The target is a carrier domain-containing protein from Gammaproteobacteria.

Target sequence: MAYQTNIDKMIVLLSETLSIDADQLSAETLLLGNLPEFDSMAIVSILMQIEESFAIEISDDELTGEIFESVTTLTEFVEVQQAATAI

Starting binder sequence: SIYSRKEQIRRLERALALIKNGGFKSKQFFLSLVHLVYMVVAADIPGGEEEYQKGLKELQKMSAAEIADFLIDLFEKNIRELEAQN

Backbone model:
């Protein structure tokens, strides 16, 4: 349930940040290299919104292209960061 | 700029990390970051769009690796300048 809730939050965040209809997005949606709106400038904005929405701090040293492969991979990265930020 | 100085620095730091760590090698990916620096530090400056377009045309003549090296220097310079304002 927490995983699906985070997926849903990520879809809303991506929809709002990229101006894409949320019903066009799913856990399986491919992002980097497959979604034209998901470019380098969008990635910077999305990372800032992720930190705010999920109340986490993302270390720059952990940013790799693999994170941005899909909605699922991005959400899994956030969950790792949530565990690392928890105090 | 519509961003606070702290937010400007953070956005540039994120872009710099994507260049250095991200495994991205696409020329188009790097050229998109030229627009990011323009939006963060120069969008409110008269004539800034013309300078951005001129710079973009020159960078398009370069290899992806050459563009990445240029952007690293550019982003680091802008971060230093923003930090020095305080």
């Amino acid at each position: 349930m927490a995983y699906q809730t985070n997926i849903d939050k990520m879809i809303v965040l991506l929809s709002e940040t990229l101006s894409i209809d949320a019903d066009q997005l799913s856990a399986e949606t491919l992002l980097l290299g497959n979604l034209p709106e998901f470019d380098s400038m969008a990635i910077v904005s999305i990372l800032m919104q992720i930190e705010e929405s999920f109340a986490i701090e993302i270390s720059d040293d952990e940013l790799t292209g693999e994170i941005f492969e899909s909605v699922t991979t991005l959400t899994e990265f956030v969950e790792v960061q949530q565990a690392a930020t928890a105090i | 700029s519509i961003y606070s100085r702290k937010e400007q620095i953070r956005r540039l730091e994120r872009a710099l990390a994507l260049i250095k760590n991200g495994g991205f090698k696409s020329k188009q990916f790097f050229l998109s970051l030229v627009h990011l620096v323009y939006m963060v530090v120069a969008a409110d400056i008269p004539g800034g769009e013309e300078e951005y377009q001129k710079g973009l045309k020159e960078l398009q003549k370069m290899s992806a690796a050459e563009i990445a090296d240029f952007l690293i220097d550019l982003f680091e310079k802008n971060i230093r300048e923003l930090e020095a304002q305080n």

All structures and outcomes here come from computational predictions of the interface, and none has been confirmed by experiment.

Q: The starting binder is the first parent. What does L33H, in its second helix, do?

A: It is expected to hurt. The binder's Leu33 rests against the target's Ser40, but with histidine there, the binder cannot be placed reliably on the target. A polar ring may be a poor substitute for leucine's nonpolar surface. The parent keeps Leu33.

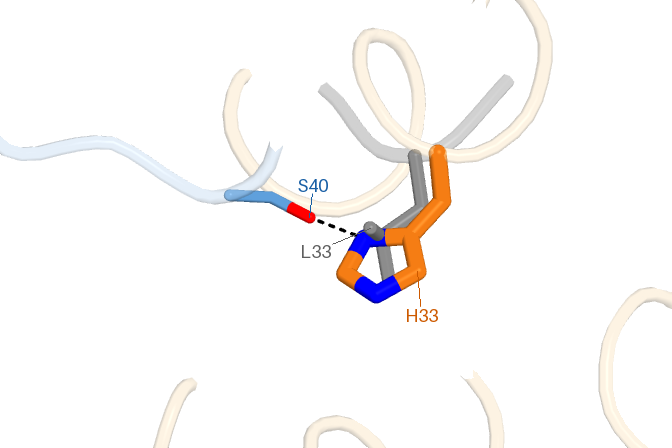
L33H beside the target's Ser40, with the old side chain in gray, the new one in orange and target residues in blue. Throughout, dashed lines are the polar contacts of just the one model drawn; the text counts only contacts that most of the models share.

Q: How does S32Y, one position earlier in that helix, compare with the parent?

A: This replacement is expected to hurt and is dropped. The binder's Ser32 only grazes the target's Asp39 and Ser40, and the tyrosine variant has no dependable bound arrangement. A large ring may not fit at this edge of the interface.

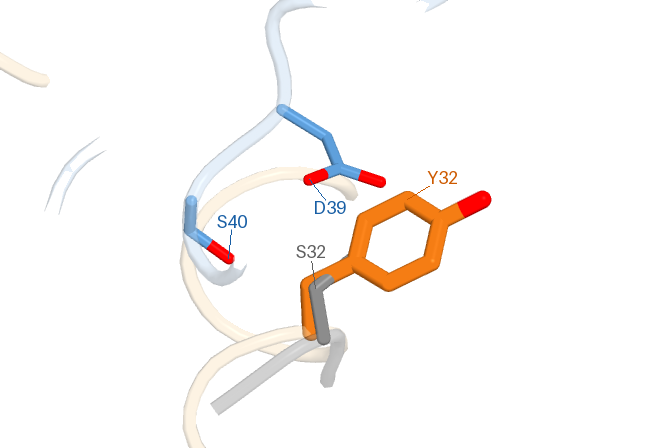
S32Y with the target's Asp39 and Ser40.

Q: What happens with R11D in the binder's first helix and F24L in the following loop?

A: Together they are expected to hurt, so neither is kept. The binder's Arg11 lies along the target's Val44 and Met48 and hydrogen-bonds to Ser45, while its Phe24 meets the target's Leu32 and Gly65. The variant's placement is uncertain. Both new side chains are smaller and may fall short of these partners, but their effects cannot be separated.

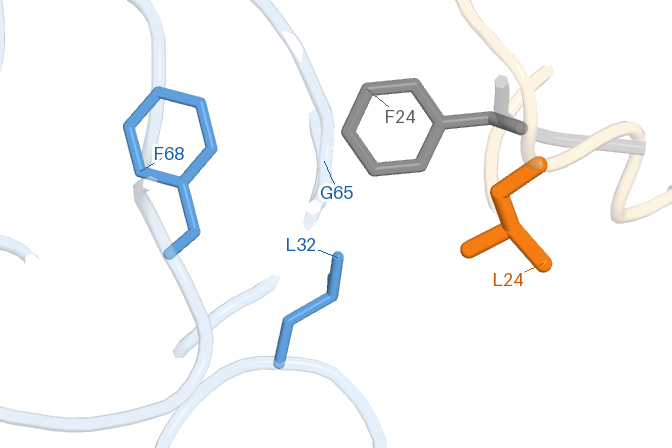
F24L laid onto the parent's pose, with the target's Leu32, Gly65 and Phe68.

Q: How does S32N fare in the binder's second helix?

A: It is expected to make little difference, and the parent stands. Like serine, asparagine brushes the target's Asp39 and Ser40, adding only a faint touch on Met41. Compared with tyrosine, a modest polar side chain seems easier to accommodate here.

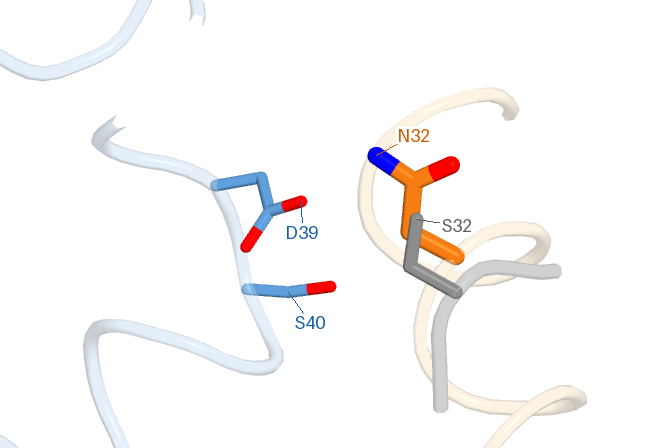
S32N near the target's Asp39 and Ser40.

Q: What comes of pairing E13H in the binder's first helix with L36M in its second?

A: The pair is expected to hurt and is set aside. The parent's Glu13 hardly reaches the target's Asp60, whereas its Leu36 sits against the target's Met41 and Val44. The variant yields no trustworthy complex, so there are no new contacts to show which replacement is responsible.

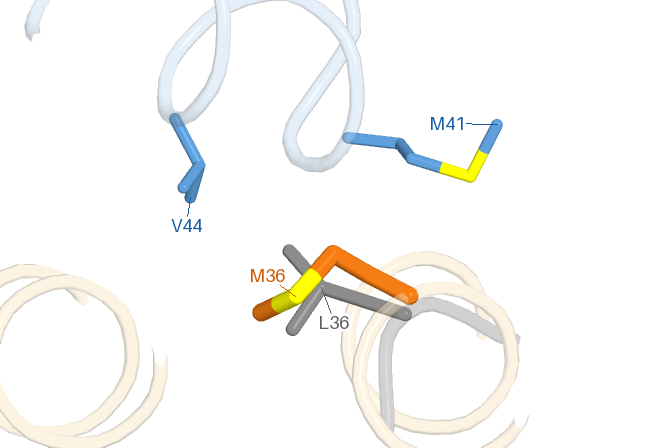
L36M with the target's Met41 and Val44.

Q: What is the effect of R14I in the binder's first helix?

A: It is expected to help greatly. The binder's Arg14 contacts the target's Val44 and Leu47, forms salt bridges with Glu51 and Asp60, and hydrogen-bonds to the Ile58 backbone. Isoleucine gives up those polar links and nestles against the target's Val44, Leu47 and Met48, while the binder's Leu18 gains contact with the target's Phe68. This hydrophobic patch probably suits a compact, branched side chain better than a charged one, which is costly to withdraw from water. The variant becomes the parent.

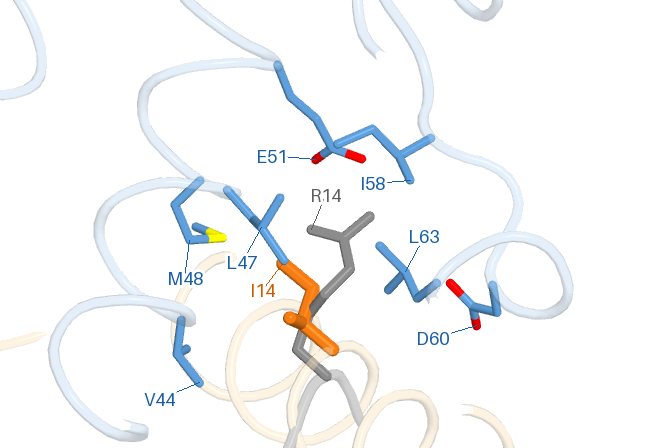
R14I among the target's Val44, Leu47, Met48, Glu51, Ile58 and Asp60.

Q: What does G22H do in the loop between the binder's first two helices?

A: The change is expected to hurt. The binder's Gly22 forms a backbone-to-backbone hydrogen bond with the target's Gly65, whereas histidine holds no consistent contact with the target. Glycine allows backbone shapes that other residues disfavor, and this close approach may need one. Gly22 stays.

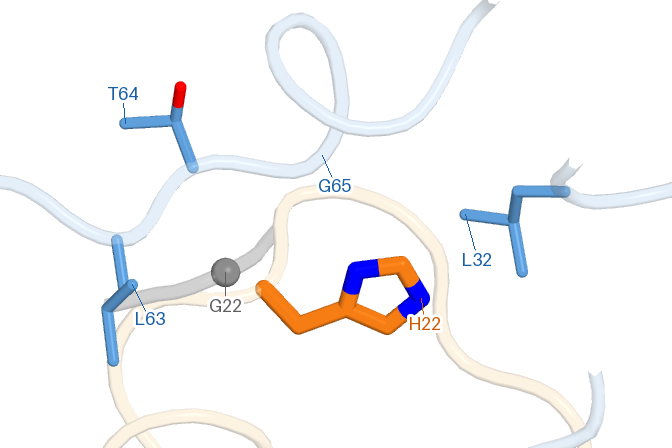
G22H near the target's Leu32, Leu63, Thr64 and Gly65.

Q: How does the binder respond to L18Q in its first helix?

A: This is expected to hurt badly, so the parent keeps Leu18. That leucine lies against the target's Ile43 and Phe68, and with glutamine the prediction settles on no reliable complex. The likely reason is that a polar amide finds no hydrogen-bonding partner on these nonpolar side chains.

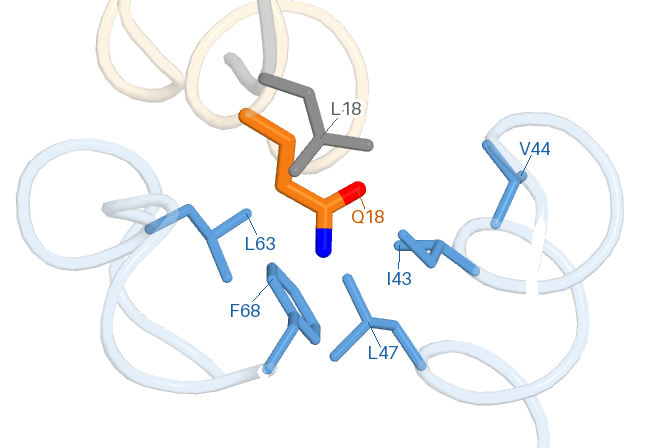
L18Q laid onto the parent's pose, with the target's Ile43, Val44, Leu47, Leu63 and Phe68.

Q: What about A17G, next door in the same helix?

A: No appreciable change is expected, and the parent retains Ala17. Alanine leans on the target's Asp60, while glycine only skims Asp60 and Leu63. New contacts may offset that loss: the binder's Leu18 reaches the target's Leu63, and the binder's Asn21 meets the target's Asp61.

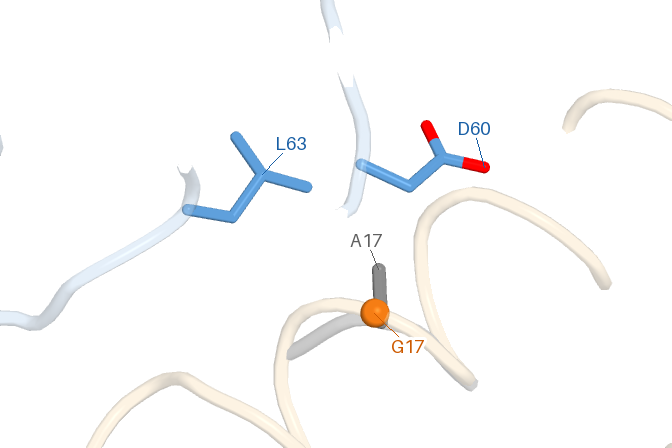
A17G with the target's Asp60 and Leu63.

Q: How does A17R fare at that same position?

A: It is expected to hurt severely and is discarded. Where alanine simply touches the target's Asp60, arginine contacts Asp60, Asp61 and Leu63, hydrogen-bonds to both aspartate backbones and forms a salt bridge with Asp61. However, the binder's Gly22 loses its hydrogen bond to the target's Gly65. Fitting the long side chain may displace the loop, at a cost the added contacts do not repay.

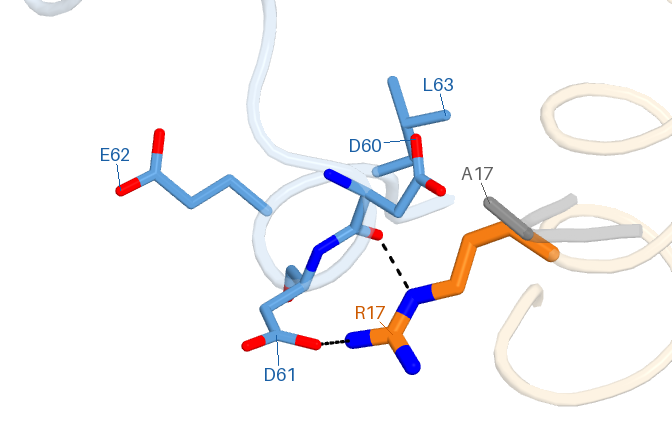
A17R beside the target's Asp60, Asp61, Glu62 and Leu63.

Q: What follows from N21Y in the binder's first helix together with S32G in its second?

A: The combination is expected to help, and both replacements pass into the parent. The binder's Asn21 hydrogen-bonds to the backbone of the target's Asp60; tyrosine instead lies across Asp60 and Asp61. Glycine, like the serine before it, makes only glancing contact with the target's Ser40 and Met41. The ring's broader surface is a plausible benefit, but this trial isolates neither replacement.

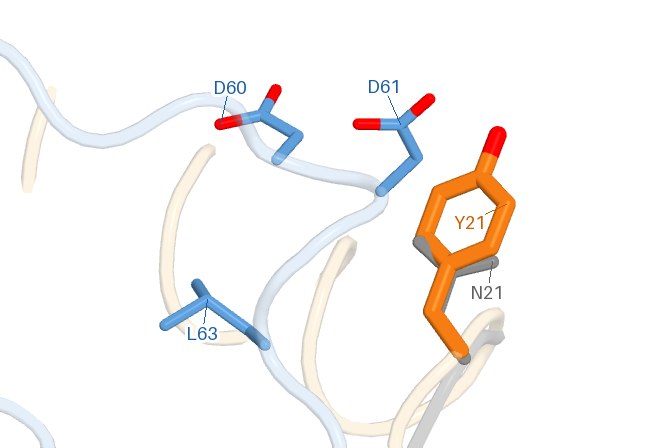
N21Y with the target's Asp60, Asp61 and Leu63.

Q: How do R11Y and A17R work together in the binder's first helix?

A: They are expected to hurt greatly, leaving the parent unchanged. The binder's Tyr11 covers the target's Val44, Ser45 and Met48 but lacks arginine's hydrogen bond to Ser45. Arg17 keeps alanine's contact with the target's Asp60, adding a salt bridge to it and a hydrogen bond to the Ile58 backbone. Although the binder's Leu18 gains the target's Leu63, its Arg10 loses a salt bridge to Asp60 and its Tyr21 leaves the target's Asp61. A17R is suspect given its earlier result alone, while the share of R11Y is unknown.

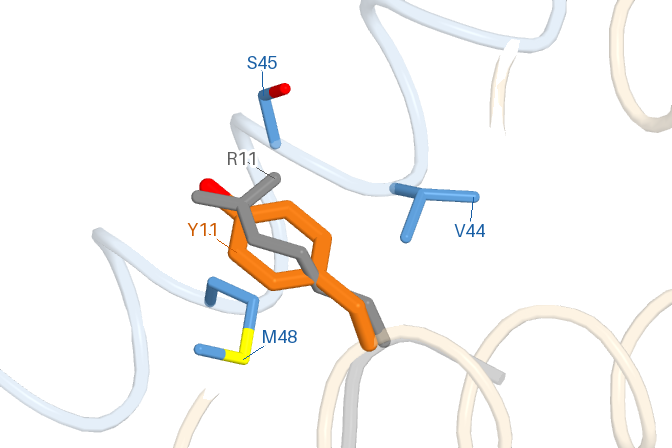
R11Y with the target's Val44, Ser45 and Met48.

Q: What does L36H do in the binder's second helix?

A: It is expected to help, and this variant becomes the parent. Leucine and histidine both rest on the target's Met41 and Val44, so the contacts do not explain the gain. A flat, partly polar ring might suit this surface, but that is conjecture.

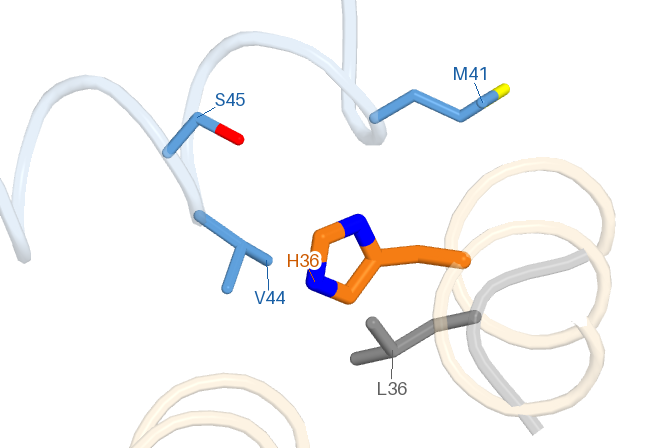
L36H near the target's Met41, Val44 and Ser45.

Q: What results from Y21E in the binder's first helix plus F29L in its second?

A: Jointly they are expected to hurt badly, and neither is kept. The binder's Tyr21 spans the target's Asp60 and Asp61; glutamate retains only Asp61 and brings negative charge to an acidic patch. The binder's Phe29 meets the target's Leu32, Ser40 and Ile43, with a backbone hydrogen bond to Ser40; leucine merely touches Ser40. In addition, the binder's Glu7 leaves the target's Met48, and its Leu33 loses both packing and a backbone hydrogen bond with Ser40. Charge repulsion and lost aromatic surface could each contribute.

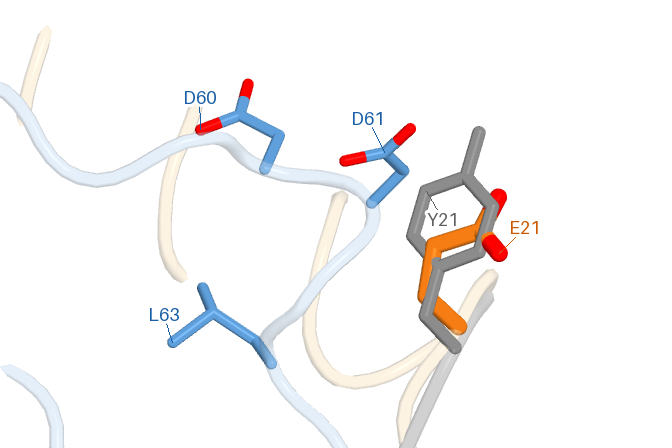
Y21E with the target's Asp60, Asp61 and Leu63.

Q: How does E13R, a charge reversal in the binder's first helix, compare with the parent?

A: It is expected to be roughly neutral, so the binder keeps Glu13. That glutamate sits near the similarly charged Asp60 of the target, and arginine scarcely reaches the same residue. Removing the apparent repulsion brings no clear benefit, perhaps because water screens the charges here.

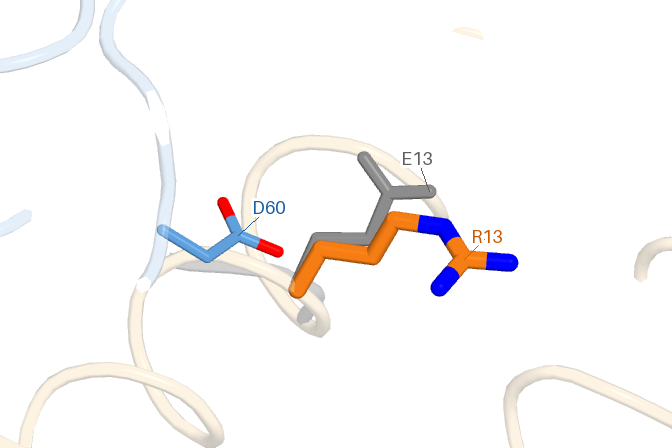
E13R beside the target's Asp60.

Q: What is the effect of R10A, a turn earlier in that helix?

A: The replacement is expected to hurt. The binder's Arg10 lies against the target's Met48, forms salt bridges with Glu51 and Asp60, and hydrogen-bonds to the Ile58 backbone. Alanine preserves only the Met48 contact, which suggests that the polar links are useful from this position. Arg10 remains.

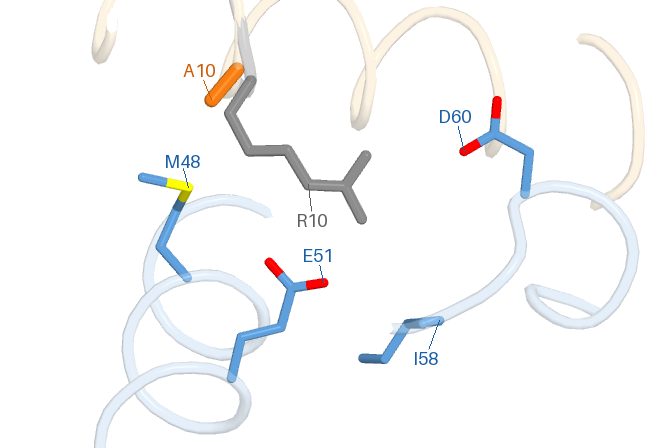
R10A with the target's Met48, Glu51, Ile58 and Asp60.

Q: What happens when the binder's first helix carries both E13F and L18A?

A: The pair is expected to hurt severely and is not adopted. The parent's Glu13 lies near the target's Asp60, and its Leu18 engages the target's Ile43 and Phe68; the variant cannot be positioned with any certainty. Losing leucine's hydrophobic bulk is the likelier cause, given L18Q and the tolerance of E13R, though E13F may contribute.

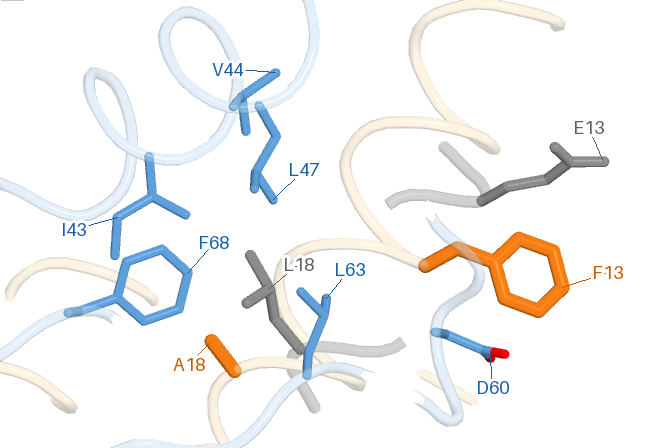
L18A and E13F with the target's Ile43, Val44, Leu47, Asp60, Leu63 and Phe68.

The best design overall carries R14I, N21Y, S32G and L36H. Together these are expected to help greatly relative to the start, and the interface is predicted with confidence.

Final binder sequence: SIYSRKEQIRRLEIALALIKYGGFKSKQFFLGLVHHVYMVVAADIPGGEEEYQKGLKELQKMSAAEIADFLIDLFEKNIRELEAQN

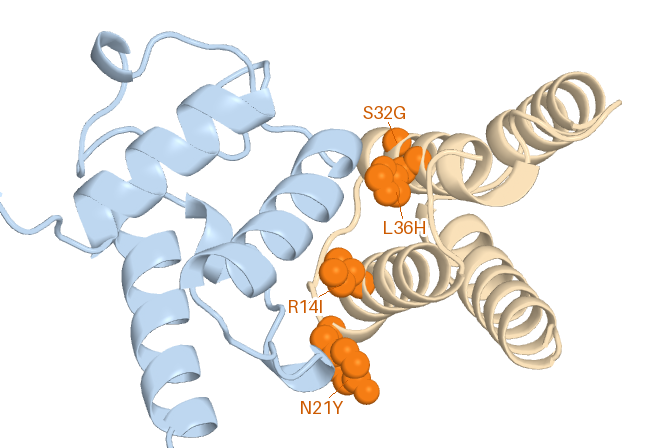
The final complex, with the target in pale blue, the binder in pale orange and side chains that differ from the start as orange spheres.

Against this target, the predictions favor a hydrophobic center on the binder's first helix: Ile14 against the target's Val44, Leu47 and Met48, and Leu18 against the target's Ile43 and Phe68. Long, positive side chains flank it, with the binder's Arg10 pairing with the target's Glu51 and Asp60, and its Arg11 reaching the target's Val44, Ser45 and Met48. Binder position 17 does best small, and glycine at 22 preserves the backbone bond to the target's Gly65.

The favored binder also has rings at Tyr21, facing the target's Asp60 and Asp61, at Phe24 and Phe29, around the target's Leu32, and at His36, on the target's Met41 and Val44. Of these, only His36 is supported by a single replacement. Leucine is preferred to histidine at binder position 33, beside the target's Ser40.

The predictions argue against glutamine at binder position 18, arginine at 17, histidine at 22, tyrosine at 32 and trimming Arg10. They also give no general reward for more salt bridges: at positions 14 and 17, a smaller nonpolar side chain is favored over an arginine that forms them.